The target was the PTS EIIA type-4 domain-containing protein from Aeromonas.

Target sequence: MEILLISHDGIASGAKKSAELILGPQENLHVIELTAVGGVGGFATKLIQYISSKITTSQNIIIISDLKNGSPYNTAVSYIINNDLADKVSLLTGMNLNMVLETIMLDGDSVTGIELNTVIGTAIDGISMMQPSDYNTAISTGDE

Starting minibinder: MTELEKQLRKVFKKYKKKYGFHDMDYLAERWVKFMYAYMEKNPNASNKEVAEFLFKKASRTSPFLKEILKEFLKQQ

Computed backbone of the complex, before any changes:
Amino acid sequence: MEILLISHDGIASGAKKSAELILGPQENLHVIELTAVGGVGGFATKLIQYISSKITTSQNIIIISDLKNGSPYNTAVSYIINNDLADKVSLLTGMNLNMVLETIMLDGDSVTGIELNTVIGTAIDGISMMQPSDYNTAISTGDE
Amino acid sequence: MTELEKQLRKVFKKYKKKYGFHDMDYLAERWVKFMYAYMEKNPNASNKEVAEFLFKKASRTSPFLKEILKEFLKQQ
């Protein structure tokens, strides 16, 4: 299993750095970012080179993007669809650290749509507003 | 909480000082959820079989998790 983080400049590299802080170094975790200097063309070239080099190993590729319908996401969608790669390349969007960590911790031998839906669910569950009542243990006794 | 969950949390707590920057409390929660997910799919699995599954998963994830789950496996 190969994991590629794609984003606007800074998000994917920051996510890799944080994930490896928590889990240690990950050899199958890579980053391609859209930069002002490289532009969309430079991003596309790196993306195509990465996918074409990995697809030959008969491994599943999981791509996580930062922003749905952003240039990194749209570039990846176009390449996957135009080259009929959807059976080997999965694309997730709405990157957060929960999503990245759960993807790393998947069983890489067999990754299914069910497992990827579980990853998405975990990522969503990690998005919330702090509720003070979740931490109010001393008052809530049998008086309710 | 099951006895197996208590043992798993205890092993993560033991290594918290050695691996302080790895968010051991967060990782303990994730390994407990992996444990219960496996047990739900494998209701007849022994404690040793559950621990072997978790150890195999940790071994694919990182060397420090492999160390932690190896100790947990030895306790079963």
């Amino acid at each position: 299993m190969e994991i590629l983080l794609i984003s606007h400049d800074g998000i994917a590299s920051g996510a890799k750095k944080s994930a490896e802080l928590i889990l240690g170094p990950q050899e199958n975790l890579h980053v391609i970012e859209l930069t002002a200097v490289g532009g969309v063309g430079g991003f596309a070239t790196k993306l195509i080179q990465y996918i074409s080099s990995k697809i030959t190993t008969s491994q599943n590729i999981i791509i996580i993007s930062d922003l749905k319908n952003g240039s990194p996401y749209n570039t990846a969608v176009s390449y996957i669809i135009n080259n009929d790669l959807a059976d080997k390349v999965s694309l997730l969007t709405g990157m957060n650290l929960n999503m990245v960590l759960e993807t790393i911790m998947l069983d890489g031998d067999s990754v299914t749509g069910i497992e990827l839906n579980t990853v998405i669910g975990t990522a969503i569950d990690g998005i919330s507003m702090m509720q003070p009542s979740d931490y109010n243990t001393a008052i809530s006794t049998g008086d309710e | 909480m099951t006895e197996l969950e208590k043992q798993l949390r205890k092993v993560f707590k033991k290594y918290k000082k050695k691996y302080g920057f790895h968010d051991m409390d967060y990782l303990a929660e994730r390994w407990v959820k992996f444990m219960y997910a496996y047990m739900e799919k494998n209701p007849n699995a022994s404690n040793k079989e559950v621990a072997e599954f978790l150890f195999k998963k940790a071994s694919r994830t990182s060397p420090f998790l492999k160390e932690i789950l190896k100790e947990f496996l030895k306790q079963q």

None of these binders was made or assayed; all structures and effects on binding are computed predictions.

The first mutant carried Lys57Trp, in the binder's third helix. The lysine had lain against the target's Met105 and hydrogen-bonded to its backbone. Predicted binding was diminished, and the parent was kept. No reliable pose emerged; a rigid indole probably could not reproduce the reach of lysine's flexible, amine-tipped chain.

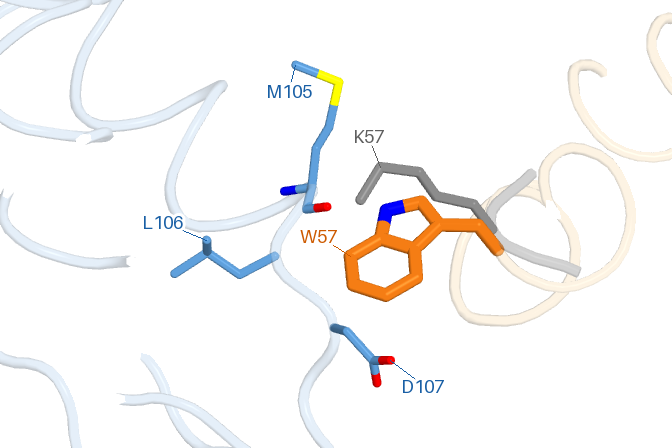
Lys57Trp, overlaid on the parent's pose near target Met105, Leu106 and Asp107, with the old side chain gray, the new one orange and target residues blue. These views use one predicted model apiece and draw its polar contacts as dashes; the description keeps to bonds found in a majority of the models.

Leu27His and Phe64Met altered helices 2 and 4, where the original residues rested on target Ile22 and Leu23, respectively. Once both were made, the binder was expected to grip far more loosely than the parent. Its placement became uncertain. A polar imidazole or the loss of a broad ring may have suited these aliphatic partners poorly.

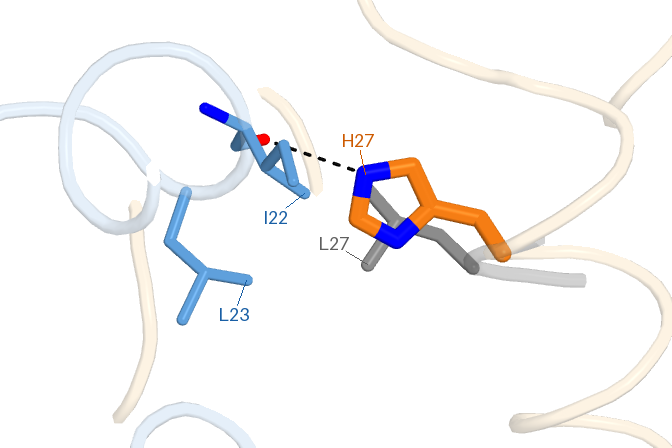
Leu27His beside target Ile22 and Leu23.

His22Asn replaced a loop residue hydrogen-bonded to the backbone of target Leu21 and Ile22, while Phe34Tyr modified a helix 2 ring lying on target Met105. For predicted binding, the pair was beneficial, and this mutant became the parent. Asn22 only grazed the target, but Tyr34 kept the Met105 contact while packing against and hydrogen-bonding to Glu102. The binder's Tyr26 and Arg30 also gained hydrogen bonds to target Asn98 and Thr122. Tyrosine plausibly suited a boundary between greasy and charged surfaces, although its contribution was not isolated.

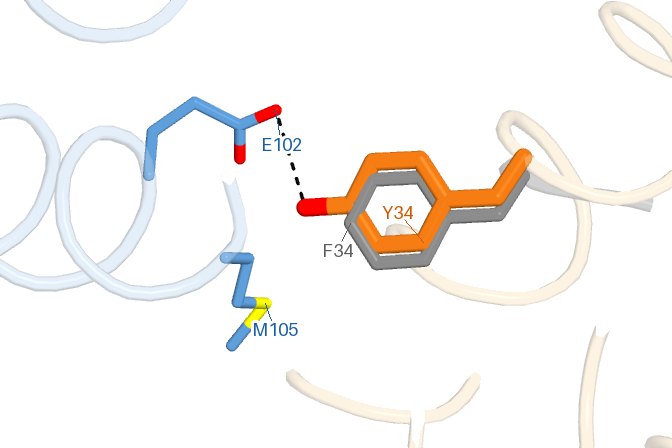
Phe34Tyr beside target Glu102 and Met105.

Tyr34Arg changed that tyrosine, and Ser62Ala changed a loop serine that touched target Leu23 and hydrogen-bonded to its backbone. With these applied, modeled binding weakened greatly. Arg34 formed a salt bridge with Glu102 but left Met105, and Ala62 kept only its packing. The binder's Lys57 also lost its hydrogen bond. The new charge pair apparently could not repay these losses.

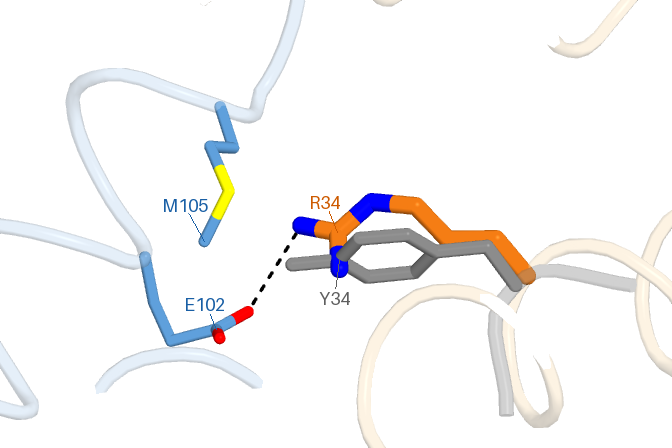
Tyr34Arg beside target Glu102 and Met105.

Modeled next were Tyr34Phe and Lys57Ile, at residues hydrogen-bonded to the target's Glu102 and Met105 backbone, respectively. They appeared to impair binding severely. Phe34 still lay on Met105, which Ile57 scarcely reached. Neither side chain could donate a hydrogen bond, a likely source of the penalty.

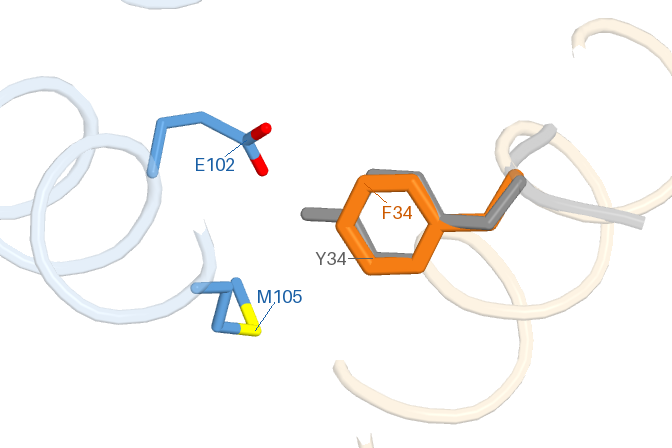
Tyr34Phe beside target Glu102 and Met105.

Asn22Val, Tyr34Asn and Phe64Trp were assessed together. Asn22 had skimmed target Leu21 and Ile22, Tyr34 had spanned Glu102 and Met105, and Phe64 had covered Ile22, Leu23 and Gly24. The mutant was predicted to underperform the parent by a wide margin. It found no dependable pose. Asparagine may have been too short to stand in for tyrosine, or tryptophan too bulky for its site.

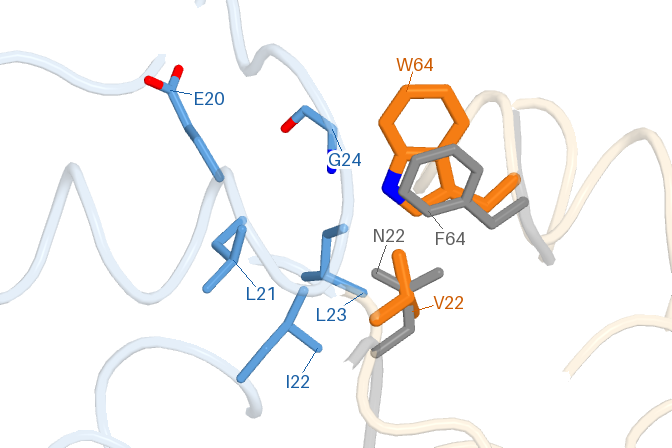
Phe64Trp and Asn22Val near target residues Glu20 through Gly24.

Another mutant combined Tyr34Ser, Ser62Ala and Leu65Phe. These replaced the ring over target Glu102 and Met105, the serine bonded to the Leu23 backbone, and a helix 4 leucine at the fringe of Leu23. Computed binding was sharply diminished. The complex could not be modeled with confidence; serine retained a hydroxyl at position 34, but presumably lacked the reach and surface of a ring.

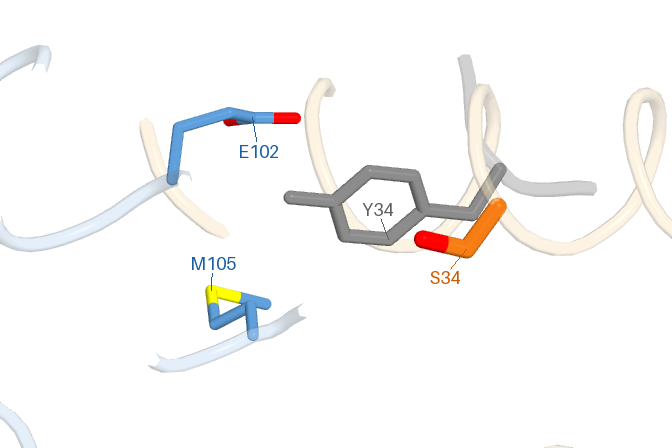
Tyr34Ser beside target Glu102 and Met105.

Phe21Thr, Trp31Phe and Thr61Val came next. The loop residue Phe21 had rested on target Leu21, and Trp31 in helix 2 had brushed Met105. Thr61 in helix 3 had touched Met105 and hydrogen-bonded through its backbone to Gln26. The binder was now expected to grip more tightly, and it became the parent. Thr21 made little contact, but Phe31 settled onto Met105, and Val61 engaged both Ile104 and Met105 while retaining the backbone bond. Binder Asn22 gained hydrogen bonds to the Leu21 and Ile22 backbone, whereas Arg60 lost its salt bridge to target Asp107. A better nonpolar fit around Met105 may explain the gain, though no mutation could be credited alone.

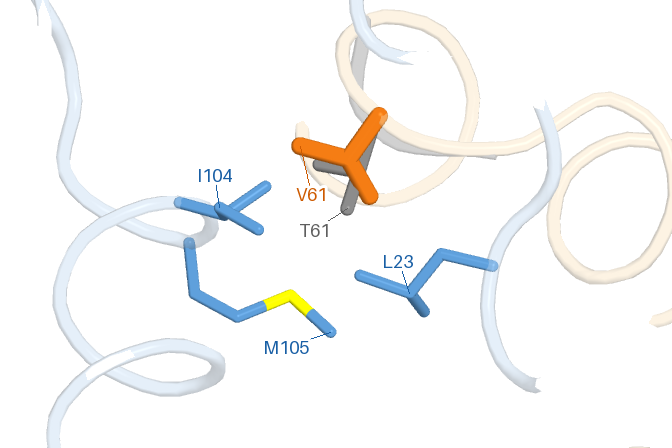
Thr61Val among target Leu23, Ile104 and Met105.

Ala28Leu enlarged a helix 2 residue that had no persistent contact with the target. For predicted binding, it was beneficial, and it was carried forward. Leu28 made no lasting contact either, so the interface did not explain the result. Improved packing within the binder was one possibility.

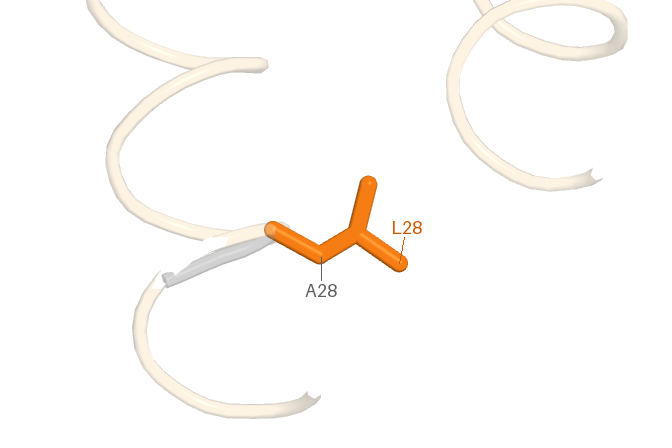
Ala28Leu, with no target residue close enough to be drawn.

Arg30Asp and Arg60Ala replaced arginines in helices 2 and 3. The former had paired with target Glu102, and the latter had hydrogen-bonded to the backbone of Met105 and Leu106. When both were applied, computed binding weakened drastically. No trustworthy pose remained. Aspartate would be expected to repel Glu102, and alanine offered no side-chain donor for backbone carbonyls.

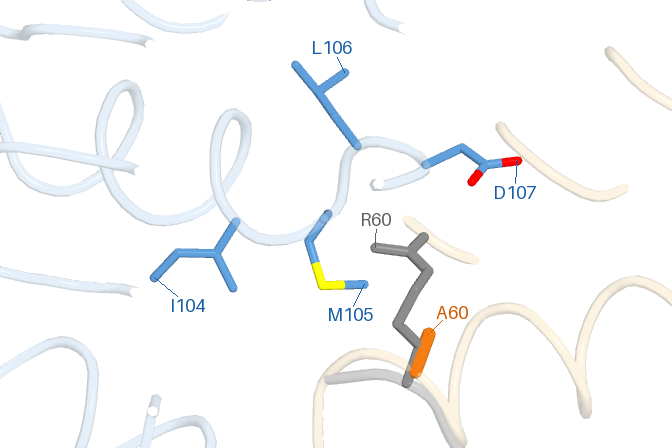
Arg60Ala near target Ile104, Met105, Leu106 and Asp107.

The next model contained Leu27Glu, Lys57Asn and Phe64Gln. Leu27 had lain on target Ile22 and Leu23, Lys57 had bonded to the Met105 backbone, and Phe64 had covered Leu23 and Gly24. The combination appeared to impair binding greatly. Its docking was unresolved, perhaps because polar groups now faced a hydrophobic patch and asparagine fell short of lysine's reach.

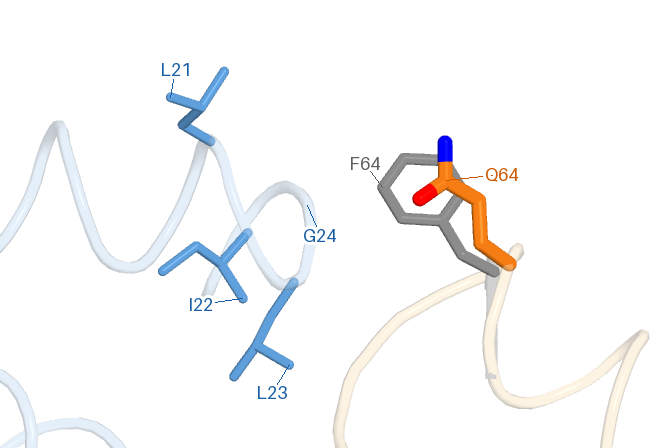
Phe64Gln, overlaid on the parent's pose near target Leu21 through Gly24.

Tyr34Met and Leu65Gln were assessed at the tyrosine spanning target Glu102 and Met105 and the leucine bordering Leu23 and Met105. The mutant fell far below the parent in predicted binding. No convincing complex was obtained. Methionine lacked both ring and hydroxyl, and glutamine might have disturbed the binder's own packing.

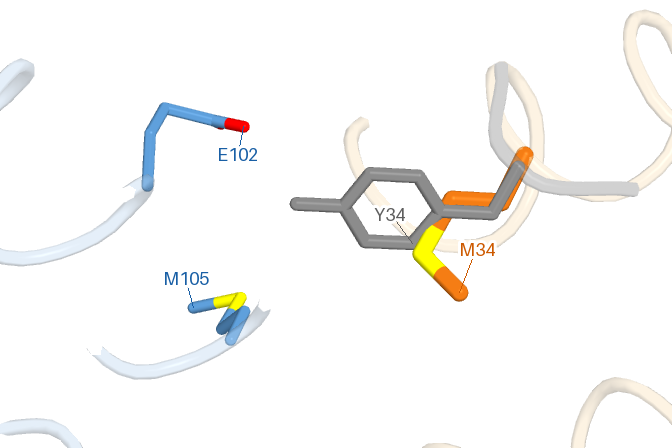
Tyr34Met beside target Glu102 and Met105.

A further mutant paired Tyr34Phe, at the hydrogen bond to target Glu102, with Val61Ile, at the contact with Ile104 and Met105. Modeled binding was diminished. Phe34 preserved the packing without the hydrogen bond, and Ile61 traded Ile104 for Leu23. Binder Phe31 left Met105 and Ser62 lost its bond to Leu23, although Arg60 regained Asp107. Even conservative changes seemed able to unsettle neighboring contacts.

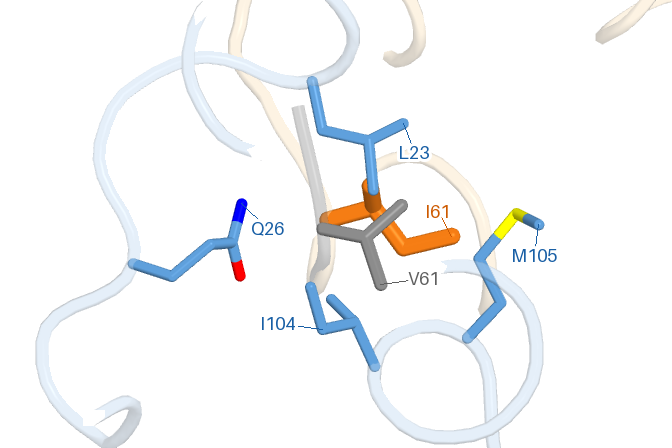
Val61Ile among target Leu23, Gln26, Ile104 and Met105.

Leu27Tyr, Val61Met and Pro63Val altered the leucine on target Ile22 and Leu23, the valine on Ile104 and Met105, and a proline at the start of helix 4 that just reached Leu23. Once these were made, the predicted grip was far looser than the parent's. The binding pose was ill defined. Crowding by the larger side chains, or loss of the proline's rigidity, could have been responsible.

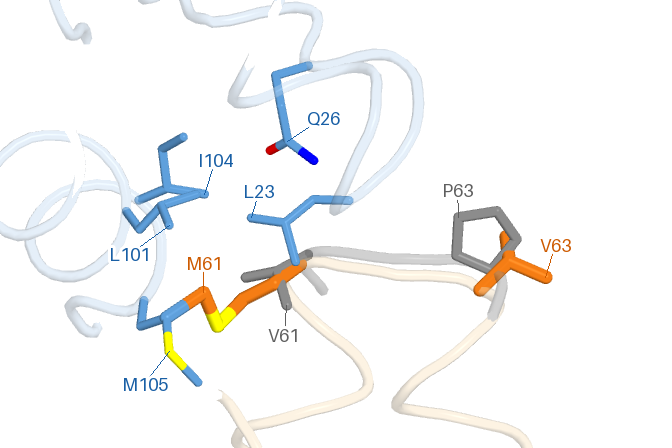
Val61Met and Pro63Val near target Leu23, Gln26, Leu101, Ile104 and Met105.

Tyr34Phe was then joined by Arg60Gln and Phe64Gln. The original residues had engaged the target's Glu102 and Met105, its Met105 and Leu106 backbone, and its Leu23 and Gly24, respectively. For computed binding, the set was very harmful. Phe34 packed without hydrogen-bonding, Gln60 merely brushed Asp107, and Gln64 hardly met Leu23. Polar anchoring and hydrophobic cover were probably eroded together.

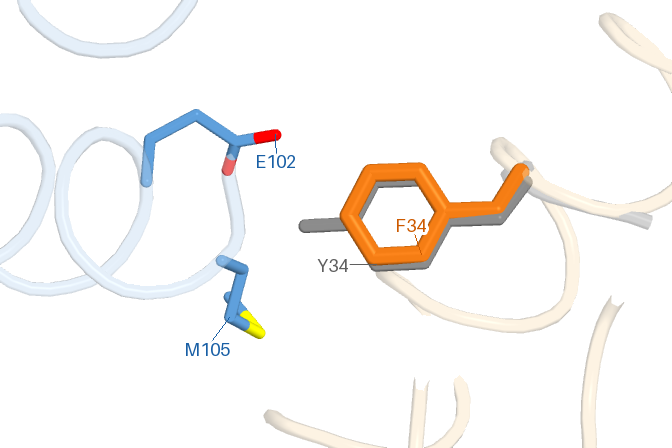
Tyr34Phe beside target Glu102 and Met105.

Thr21Trp and Pro63Glu changed residues in glancing contact with target Leu21 and Leu23, respectively, while Phe64Ile replaced the ring over Leu23 and Gly24. With all three applied, binding was predicted to weaken. Trp21 packed on Leu21, but neither Glu63 nor Ile64 held steady contact, and binder Asn22 lost its backbone partners. Extra bulk at position 21 apparently did not compensate.

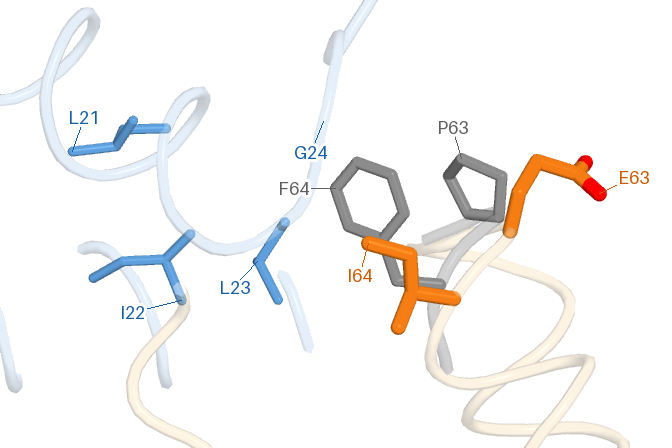
Phe64Ile and Pro63Glu near target Leu21 through Gly24.

Val61Glu was modeled alone, at the valine that lay on target Ile104 and Met105 and bonded through its backbone to Gln26. It appeared to impair binding severely. Glu61 retained those contacts, but binder Arg60 exchanged its hydrogen bonds to the Met105 and Leu106 backbone for a salt bridge with Asp107. The likely costs were that rearrangement and the removal of water from a carboxylate pressed against nonpolar side chains.

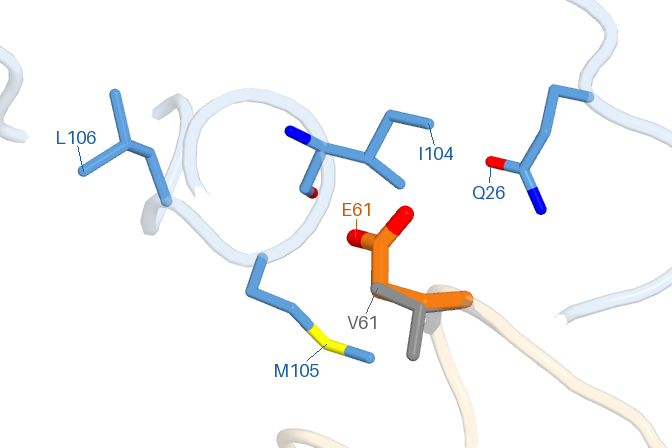
Val61Glu among target Gln26, Ile104, Met105 and Leu106.

The best design was therefore the one carrying Phe21Thr, His22Asn, Ala28Leu, Trp31Phe, Phe34Tyr and Thr61Val. It was predicted to bind far better than the starting design, with a confidently modeled interface.

Final sequence: MTELEKQLRKVFKKYKKKYGTNDMDYLLERFVKYMYAYMEKNPNASNKEVAEFLFKKASRVSPFLKEILKEFLKQQ

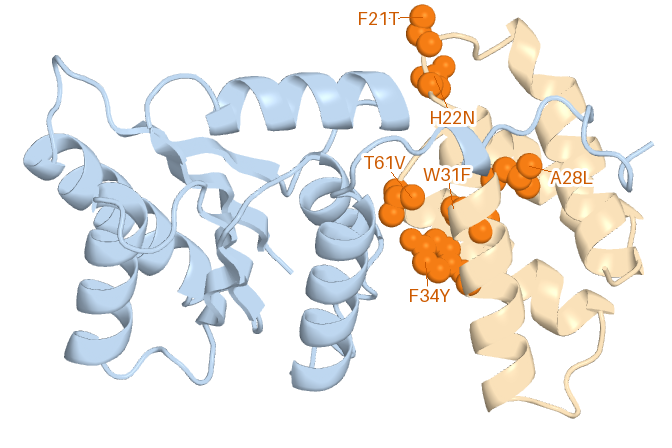
The final complex, with the target pale blue, the binder pale orange and side chains differing from the start as orange spheres.

The predictions favored nonpolar cover over two target patches. Binder Leu27 and Phe64 covered the stretch from Ile22 to Gly24, while Phe31 and the compact Val61 lay on Met105, the valine also reaching Ile104. At position 34, tyrosine offered both a ring for Met105 and a hydroxyl for Glu102; every mutant replacing it fared worse, though always alongside other mutations. Leucine was preferred to alanine at position 28, away from the interface.

Around these patches, the favored binder supplied hydrogen-bond donors. Asn22 and Ser62 engaged the target backbone from Leu21 to Leu23, the long Lys57 and Arg60 engaged it at Met105 and Leu106, Tyr26 bonded to Asn98, and Arg30 paired with Glu102. The predictions argued most directly against a carboxylate at position 61 and tryptophan at 57. From combined mutations, they also discouraged polar residues at 27 and 64, shorter side chains at 30 and 60, and salt bridges gained at the expense of packing or backbone hydrogen bonds.